Client: My target is IlvY, a DNA-binding transcriptional regulator from Streptococcus pseudoporcinus, or possibly one domain of it.

Target sequence: MREKIQLQKNHISGTLRAGVSINYAHYVFPEVLARYRQQFPHVNIQVKTNYSRNVYQDLVLGKIDVAIVRGEFHWKEHKILLNRERVNLIRSSNNRDTNLEQLPYIRRHSDATFEREVSQWMRENQLHPNKHNGIIVDNVTTCVEMVYRGLGWAIVPDIALPYFKGDIHKLSFKNGEPFIRSTYLLFNKETYQLPQIKAFIKTAQIISD

Starting minibinder, 78 residues: SKLMEVLIFAESLLTEEEYKEFEKLLKKSGGNISPDTVLRILVKILRSEGFDDEEILDWFKNHLPEFSEEEFKKAIKQ

Predicted structure:
């Protein structure tokens, strides 16, 4: 039984061109790809990692077959929700009694959806970015480490926090809705007809669920 | 291209309801859609949703590298 199923999977070939957002590529995608390669060893796999906006652009331009993005894009073809996660305020436990306005906000560049939602949350909570000592970093991993070391506070989703030992506070908006980050798999209708693409989509759904 | 860049940015930034409004305003502007026209429509929608010009300019600077700061300020002043 298992041997016959694997032999059928060995007939699946062709090319998979995947675009994957940086944080998904770092924290989740290695498991997806390891599982996929084990089951479909004859598929030629091409992976690009980038910011979600660039990945989305590559999908629109036809440079990739499937896109894994974080944030909201109004893609009009096939869209599958892979994951929803909480967004958190994080700080060192060593400065939990300090007023947030006295600590630097550690900012990072992110997609426009996330930056807009952070801005909305800050307005609702009457928080203004620290004017005298802002810190901007280029990735979430560095951001989290700086927060752990007591350099300031940040707003980050769960995906970045598997080992964070400081204070984590789940965020909600004024209307009571939780502050959520979503990860989506995007593809066009014609691409879904390819067996290697169907197989990839199923693998990503199972692992990300 | 600058046009594709700003259209993708608009799609990423706007809520579903705002994006429907964006599409309507694009259709109203006729067949001559320029990057500057898209910026002006974005500013209009974002202001109506309560965002101030400083926030809007910051987002433009951070997400639209093919545009100059003068182009952003021109759209804000309109």
């Amino acid at each position: 039984m298992r041997e016959k199923i694997q032999l059928q999977k060995n007939h699946i070939s062709g090319t998979l061109r995947a675009g994957v957002s940086i944080n998904y590529a770092h924290y989740v995608f290695p498991e997806v790809l390891a599982r996929y390669r084990q089951q479909f060893p004859h598929v030629n796999i091409q992976v690009k990692t980038n910011y979600s906006r660039n990945v989305y652009q590559d999908l629109v331009l036809g440079k990739i077959d499937v896109a894994i993005v974080r944030g909201e894009f109004h893609w009009k073809e096939h869209k599958i929700l892979l994951n929803r996660e909480r967004v958190n305020l994080i700080r060192s436990s060593n400065n939990r009694d300090t007023n947030l306005e006295q600590l630097p906000y550690i900012r990072r560049h992110s997609d426009a959806t996330f930056e807009r939602e952070v801005s909305q949350w800050m307005r609702e909570n009457q928080l203004h970015p620290n004017k005298h000592n802002g810190i901007i970093v280029d990735n979430v991993t560095t951001c989290v480490e700086m927060v752990y070391r007591g350099l300031g506070w940040a707003i980050v989703p769960d995906i970045a926090l598997p080992y964070f030992k400081g204070d984590i506070h789940k965020l909600s908006f004024k209307n009571g809705e939780p502050f959520i980050r979503s990860t989506y798999l995007l593809f066009n209708k014609e691409t879904y007809q390819l067996p290697q693409i169907k197989a990839f989509i199923k693998t990503a759904q199972i692992i990300s669920d | 291209s600058k046009l594709m860049e700003v259209l993708i940015f608009a799609e990423s930034l706007l809520t579903e309801e705002e994006y429907k409004e964006f599409e309507k305003l694009l259709k109203k502007s006729g067949g001559n859609i320029s990057p500057d026209t898209v910026l002006r429509i974005l500013v209009k929608i974002l202001r109506s949703e309560g965002f101030d010009d400083e926030e809007i300019l910051d987002w433009f600077k951070n997400h639209l590298p093919e545009f100059s700061e003068e182009e952003f300020k021109k759209a804000i002043k309109q």

Where does the binder sit?

Consultant: On a target surface that includes helical residues Y56, Q57, V60, L61, A112, R116 and R123, and loop residues F73 and H74. Every structure and binding effect here is computed, and none is measured.

Client: Each mutation is in the binder, made on the best design so far. E49, in helix 3, only grazes the target's R116. Could you check whether E49G makes a stronger partner?

Consultant: No, a weaker one is predicted, with no reliable placement on the target. So marginal a contact hardly explains that. The charge may matter, or glutamate may support the binder's fold.

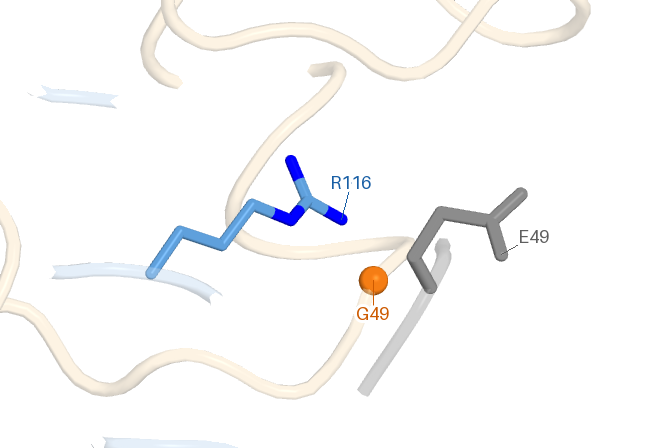
E49G beside the target's R116, with the old side chain gray, the new one orange and target residues blue. Throughout, dashed lines are the polar contacts of just the one model drawn; the text follows the consensus of the predictions, so the two can differ.

Client: Y19, in helix 2, rests against the target's H74. Is Y19T a gain-of-affinity mutation?

Consultant: No, it reduces predicted affinity. Threonine touches H74 and hydrogen-bonds to it, but the binder's M4 leaves the target's L61, and its E11 loses a backbone hydrogen bond to H74. The larger ring may help seat the binder.

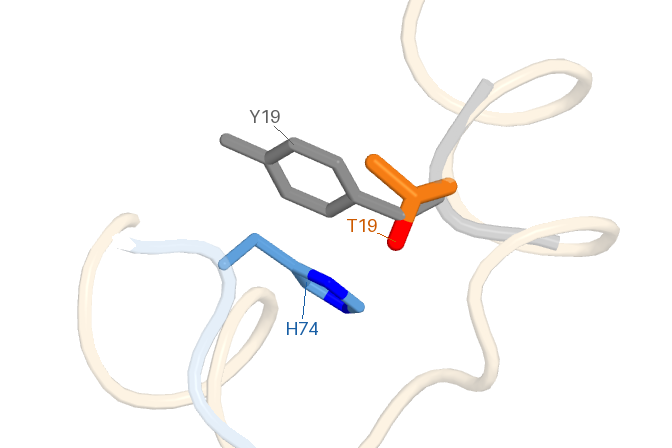
Y19T with the target's H74.

Client: E18, in helix 2, forms a salt bridge with the target's R116. I'm tempted to drop E18K. Would I miss a better binder?

Consultant: No, drop it; predicted binding declines, and the binder's position becomes uncertain. Lysine probably turns an attraction to the arginine into repulsion.

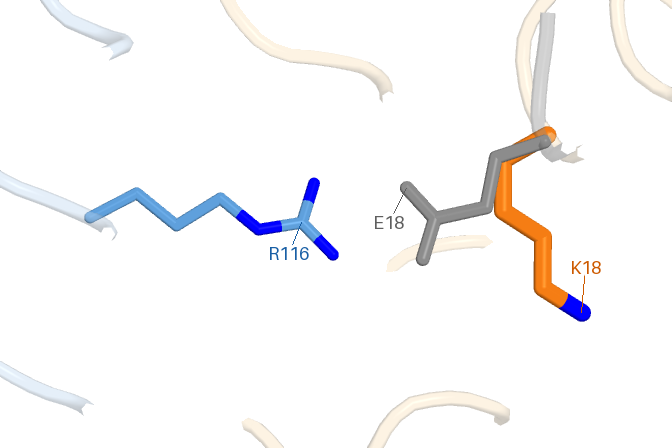
E18K with the target's R116.

Client: I8, in helix 1, lies against the target's Y56 and Q57. Does I8F give a stronger partner?

Consultant: No, an equivalent one is predicted, so I8 stays. Phenylalanine also reaches the target's R53 and V60, while the binder's M4 loses Q57. The gains and losses may cancel.

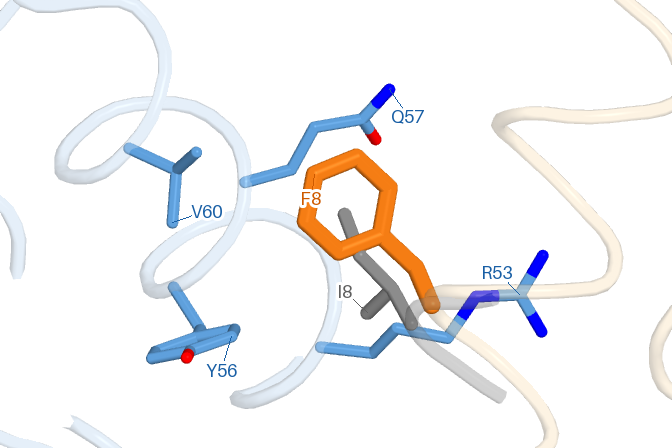
I8F with the target's R53, Y56, Q57 and V60.

Client: M4, in helix 1, touches the target's Q57, V60 and L61. Does M4L raise affinity?

Consultant: Yes, predicted affinity improves, making this mutant the best design so far. Leucine keeps Q57 and L61 but leaves V60. The binder's I8 gains the target's F73 and its S12 bonds to the target's T113 backbone, though its E55 loses a salt bridge to R123. A less flexible hydrophobic side chain may seat helix 1 better.

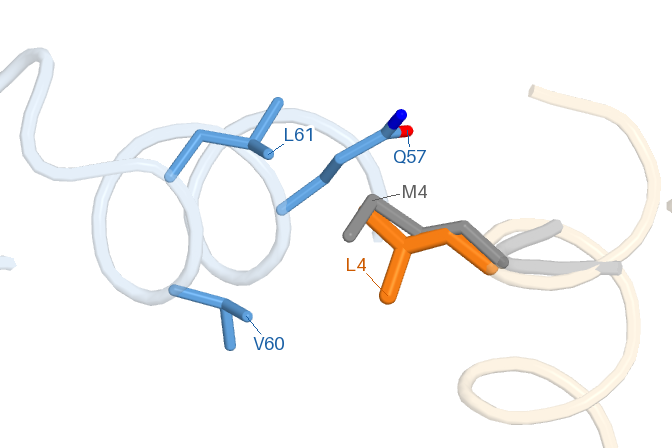
M4L with the target's Q57, V60 and L61.

Client: S12, in helix 1, touches the target's F73 and hydrogen-bonds to T113. Would skipping S12N mean missing a better binder?

Consultant: Yes, keep it; it is predicted to bind better and joins M4L. Asparagine retains F73 and T113, nestles against the target's D111 and A112, and adds hydrogen bonds to D111 and the backbones of E72 and A112. Its amide, both donor and acceptor, probably suits this polar niche. Elsewhere, the binder's L14 gains a backbone hydrogen bond to H74, and its E23 and E55 regain salt bridges to K76 and R123.

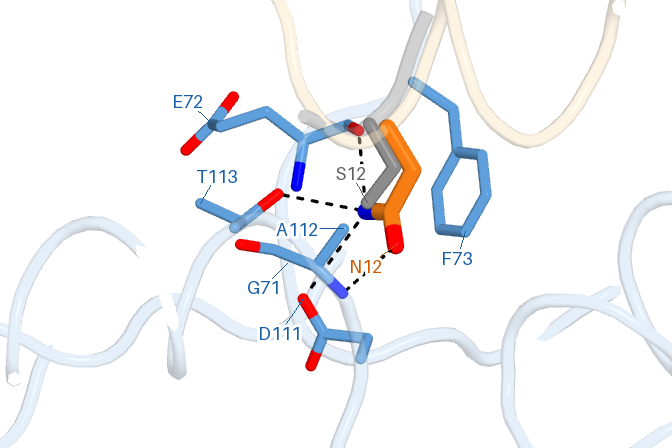
S12N with the target's G71, E72, F73, D111, A112 and T113.

Client: N62, in helix 4, just brushes the target's R107 and E115. Could you check whether N62S strengthens the pairing?

Consultant: No, it weakens it in the prediction. Serine makes no lasting contact with the target. Its shorter reach may matter, but such faint contacts leave the cause unclear.

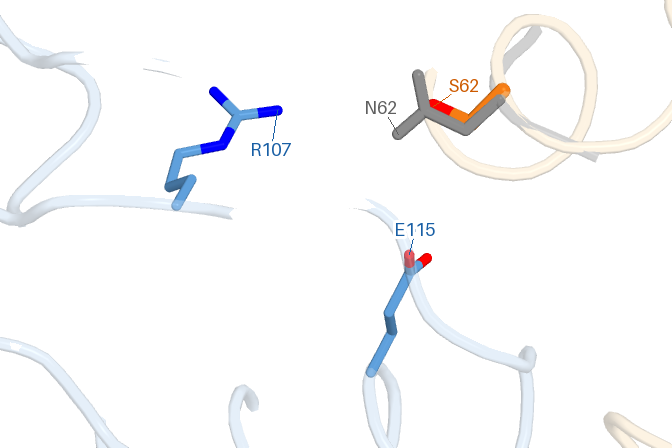
N62S with the target's R107 and E115.

Client: F51, in a loop, leans on the target's R116. Is F51Y a gain in affinity?

Consultant: No, computed affinity falls. Tyrosine keeps R116, hydrogen-bonds to it and also touches the target's R123. Those additions don't explain a decline, though the hydroxyl might be costly to shield from water.

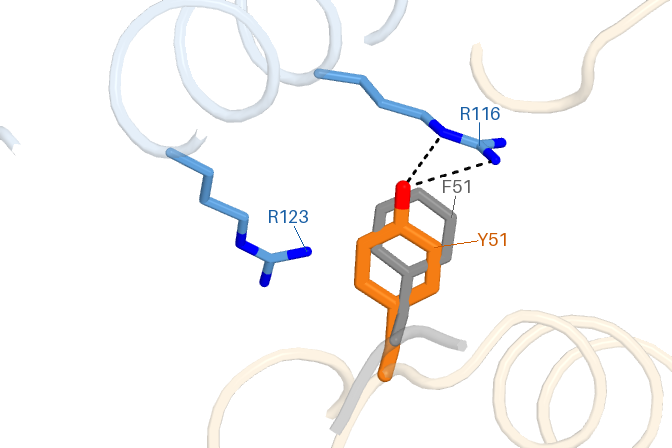
F51Y with the target's R116 and R123.

Client: E55, in helix 4, hydrogen-bonds to the target's S119 and forms a salt bridge with R123. If I drop E55Y, do I miss a better binder?

Consultant: No, drop it; predicted binding declines sharply. Tyrosine lies against both residues but makes neither polar interaction. Packing apparently cannot replace the carboxylate here.

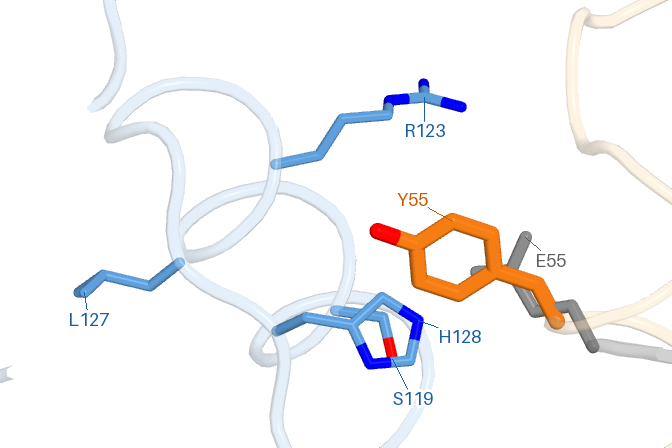
E55Y with the target's S119, R123, L127 and H128.

Client: E23, in helix 2, forms a salt bridge with the target's K76. Does E23Q make a stronger partner?

Consultant: No, a comparable one is expected, so E23 stays. Glutamine holds no persistent target contact. The bridge already comes and goes between designs, which suggests it contributes little.

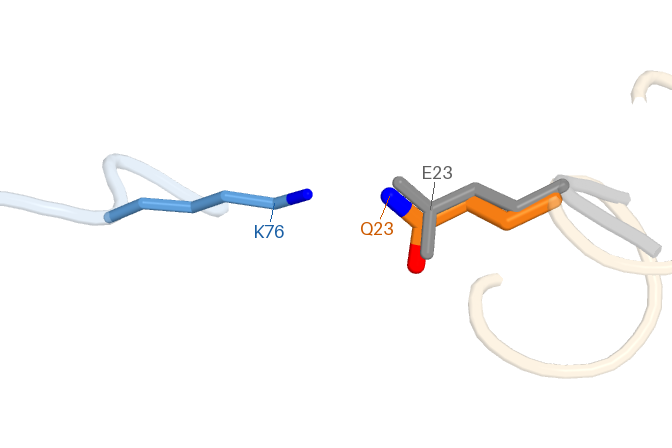
E23Q with the target's K76.

Client: E16, in helix 2, touches the target's H74 and hydrogen-bonds to it. Does E16F improve affinity?

Consultant: No, predicted affinity is essentially unchanged, and E16 remains. Phenylalanine still touches H74, without the hydrogen bond. Either ring packing compensates or that bond is worth little.

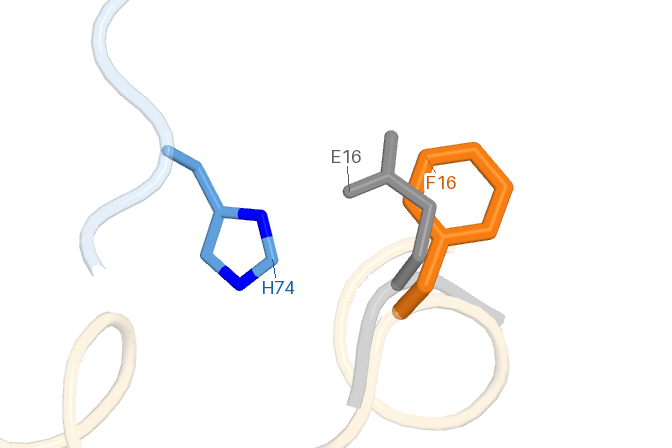
E16F with the target's H74.

Client: Back to I8, against the target's Y56 and Q57. I'm tempted to leave out I8Y. Would I lose a better binder?

Consultant: No, leave it out; predicted binding is far worse, with no dependable arrangement of the complex. Phenylalanine is tolerated in the starting design, so the hydroxyl may be the problem, or the mutations adopted since may leave less room for a ring.

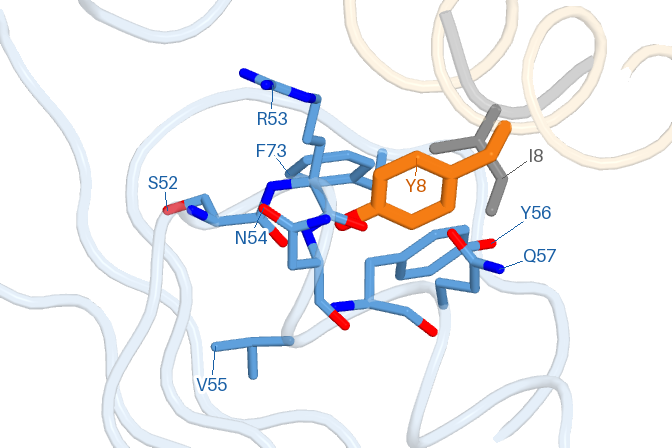
I8Y laid onto the earlier design's pose, with the target's residues S52 through Q57 and F73.

Client: E11, in helix 1, touches and hydrogen-bonds to the target's Y56, and has backbone-mediated hydrogen bonds with H74. Could you check whether E11S gives a stronger partner?

Consultant: Yes, a stronger one is predicted, and it joins M4L and S12N in the best design so far. Serine keeps only the bond from its own backbone to H74. Lost contacts don't explain a gain, but a small neutral residue may avoid the cost of crowding a charge against the target.

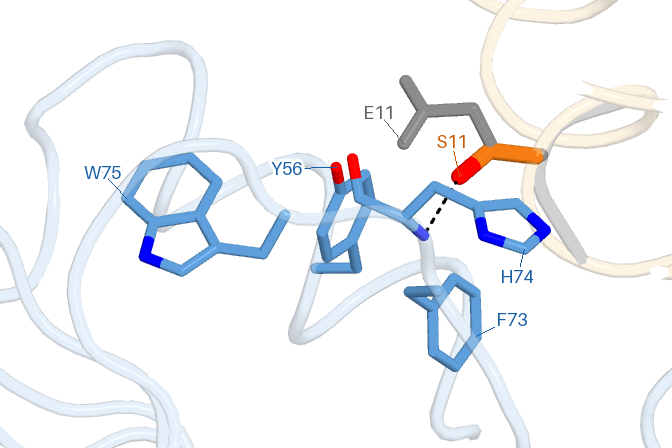
E11S with the target's Y56, F73, H74 and W75.

Client: The binder's K73, in helix 5, has no consistent contact with the target. Is K73R a gain-of-affinity mutation?

Consultant: No, modelled affinity is about the same, so lysine stays. Arginine makes no consistent contact either, and preserving a charge away from the interface probably changes little.

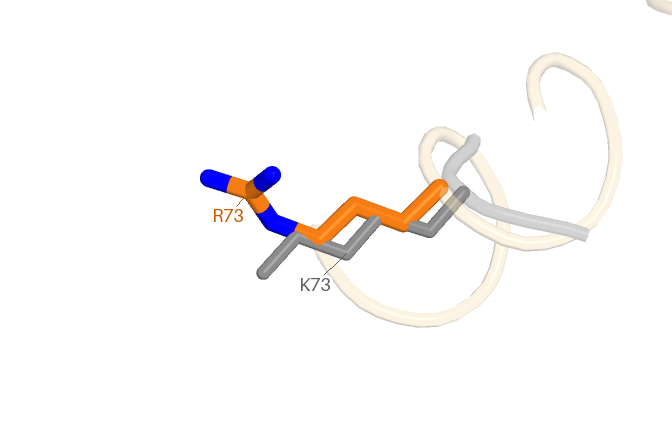
K73R, with no target residue close enough to be drawn.

Client: E49, in helix 3, now has no stable target contact. Would dropping E49A mean missing a better binder?

Consultant: No, drop it; predicted binding falls steeply, and again the binder has no trustworthy placement. Alanine favors helices, so glycine's flexibility cannot account for both results. Direct contacts don't explain them either. Glutamate may support the fold or attract the target's R116 from a distance.

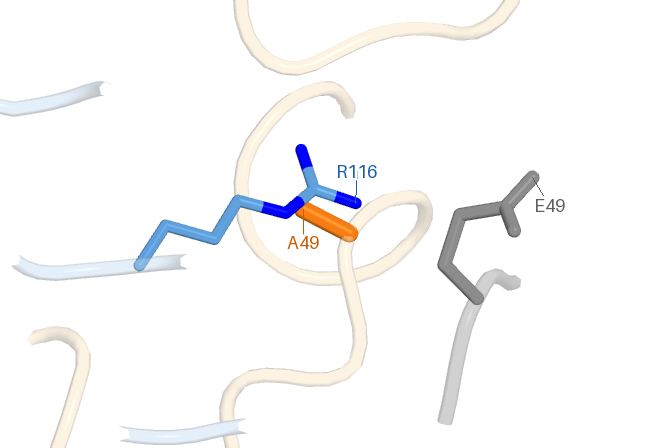
E49A laid onto the earlier design's pose, with the target's R116.

Client: I8 now touches the target's R53, Y56 and Q57. Does I8V give the target a stronger partner?

Consultant: No, an equivalent one is predicted, so I8 stays. Valine touches the same residues, suggesting that a smaller hydrophobic side chain covers this patch adequately.

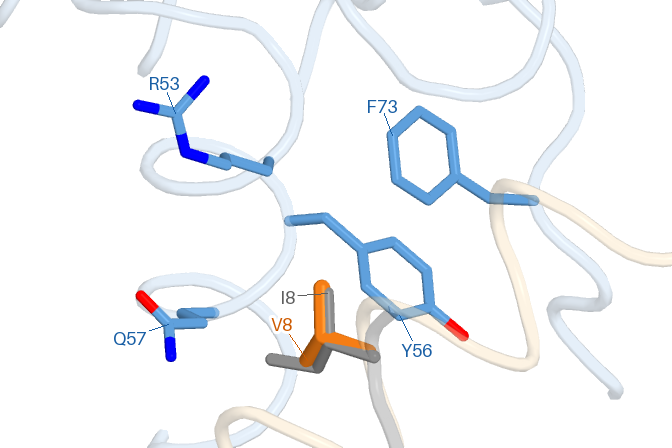
I8V with the target's R53, Y56, Q57 and F73.

Client: Which design is best overall?

Consultant: The one carrying M4L, E11S and S12N. It is predicted to bind far better than the start, with a confidently modelled interface.

Final sequence: SKLLEVLIFASNLLTEEEYKEFEKLLKKSGGNISPDTVLRILVKILRSEGFDDEEILDWFKNHLPEFSEEEFKKAIKQ

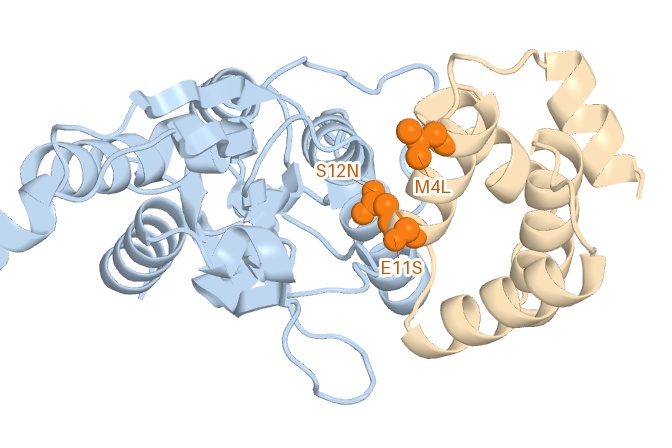
The final complex, with the target pale blue, the binder pale orange and side chains that differ from the start as orange spheres.

Client: So what does this target want from a binder?

Consultant: In binder helix 1, the predictions favor leucine at 4 against the target's Q57 and L61, and a nonpolar residue at 8 against R53, Y56 and Q57. They prefer serine to glutamate at 11, beside the target's H74, and asparagine at 12, bonding to E72 and D111 through T113.

They also favor keeping the binder's acidic E18 and E55 opposite the target's R116 and R123, and its aromatic Y19 and F51 against H74 and R116. The binder's E49 and N62 are worth retaining despite little direct contact, while positions 16, 23 and 73 tolerate the changes tried. The binder's F9, L13, L14, W59 and H63 also line the interface, but their importance is untested.

The predictions argue against a positive charge at 18, threonine at 19, removing the acid at 49 or 55, and tyrosine at 8 or 51, and they do not reward extra contacts for their own sake.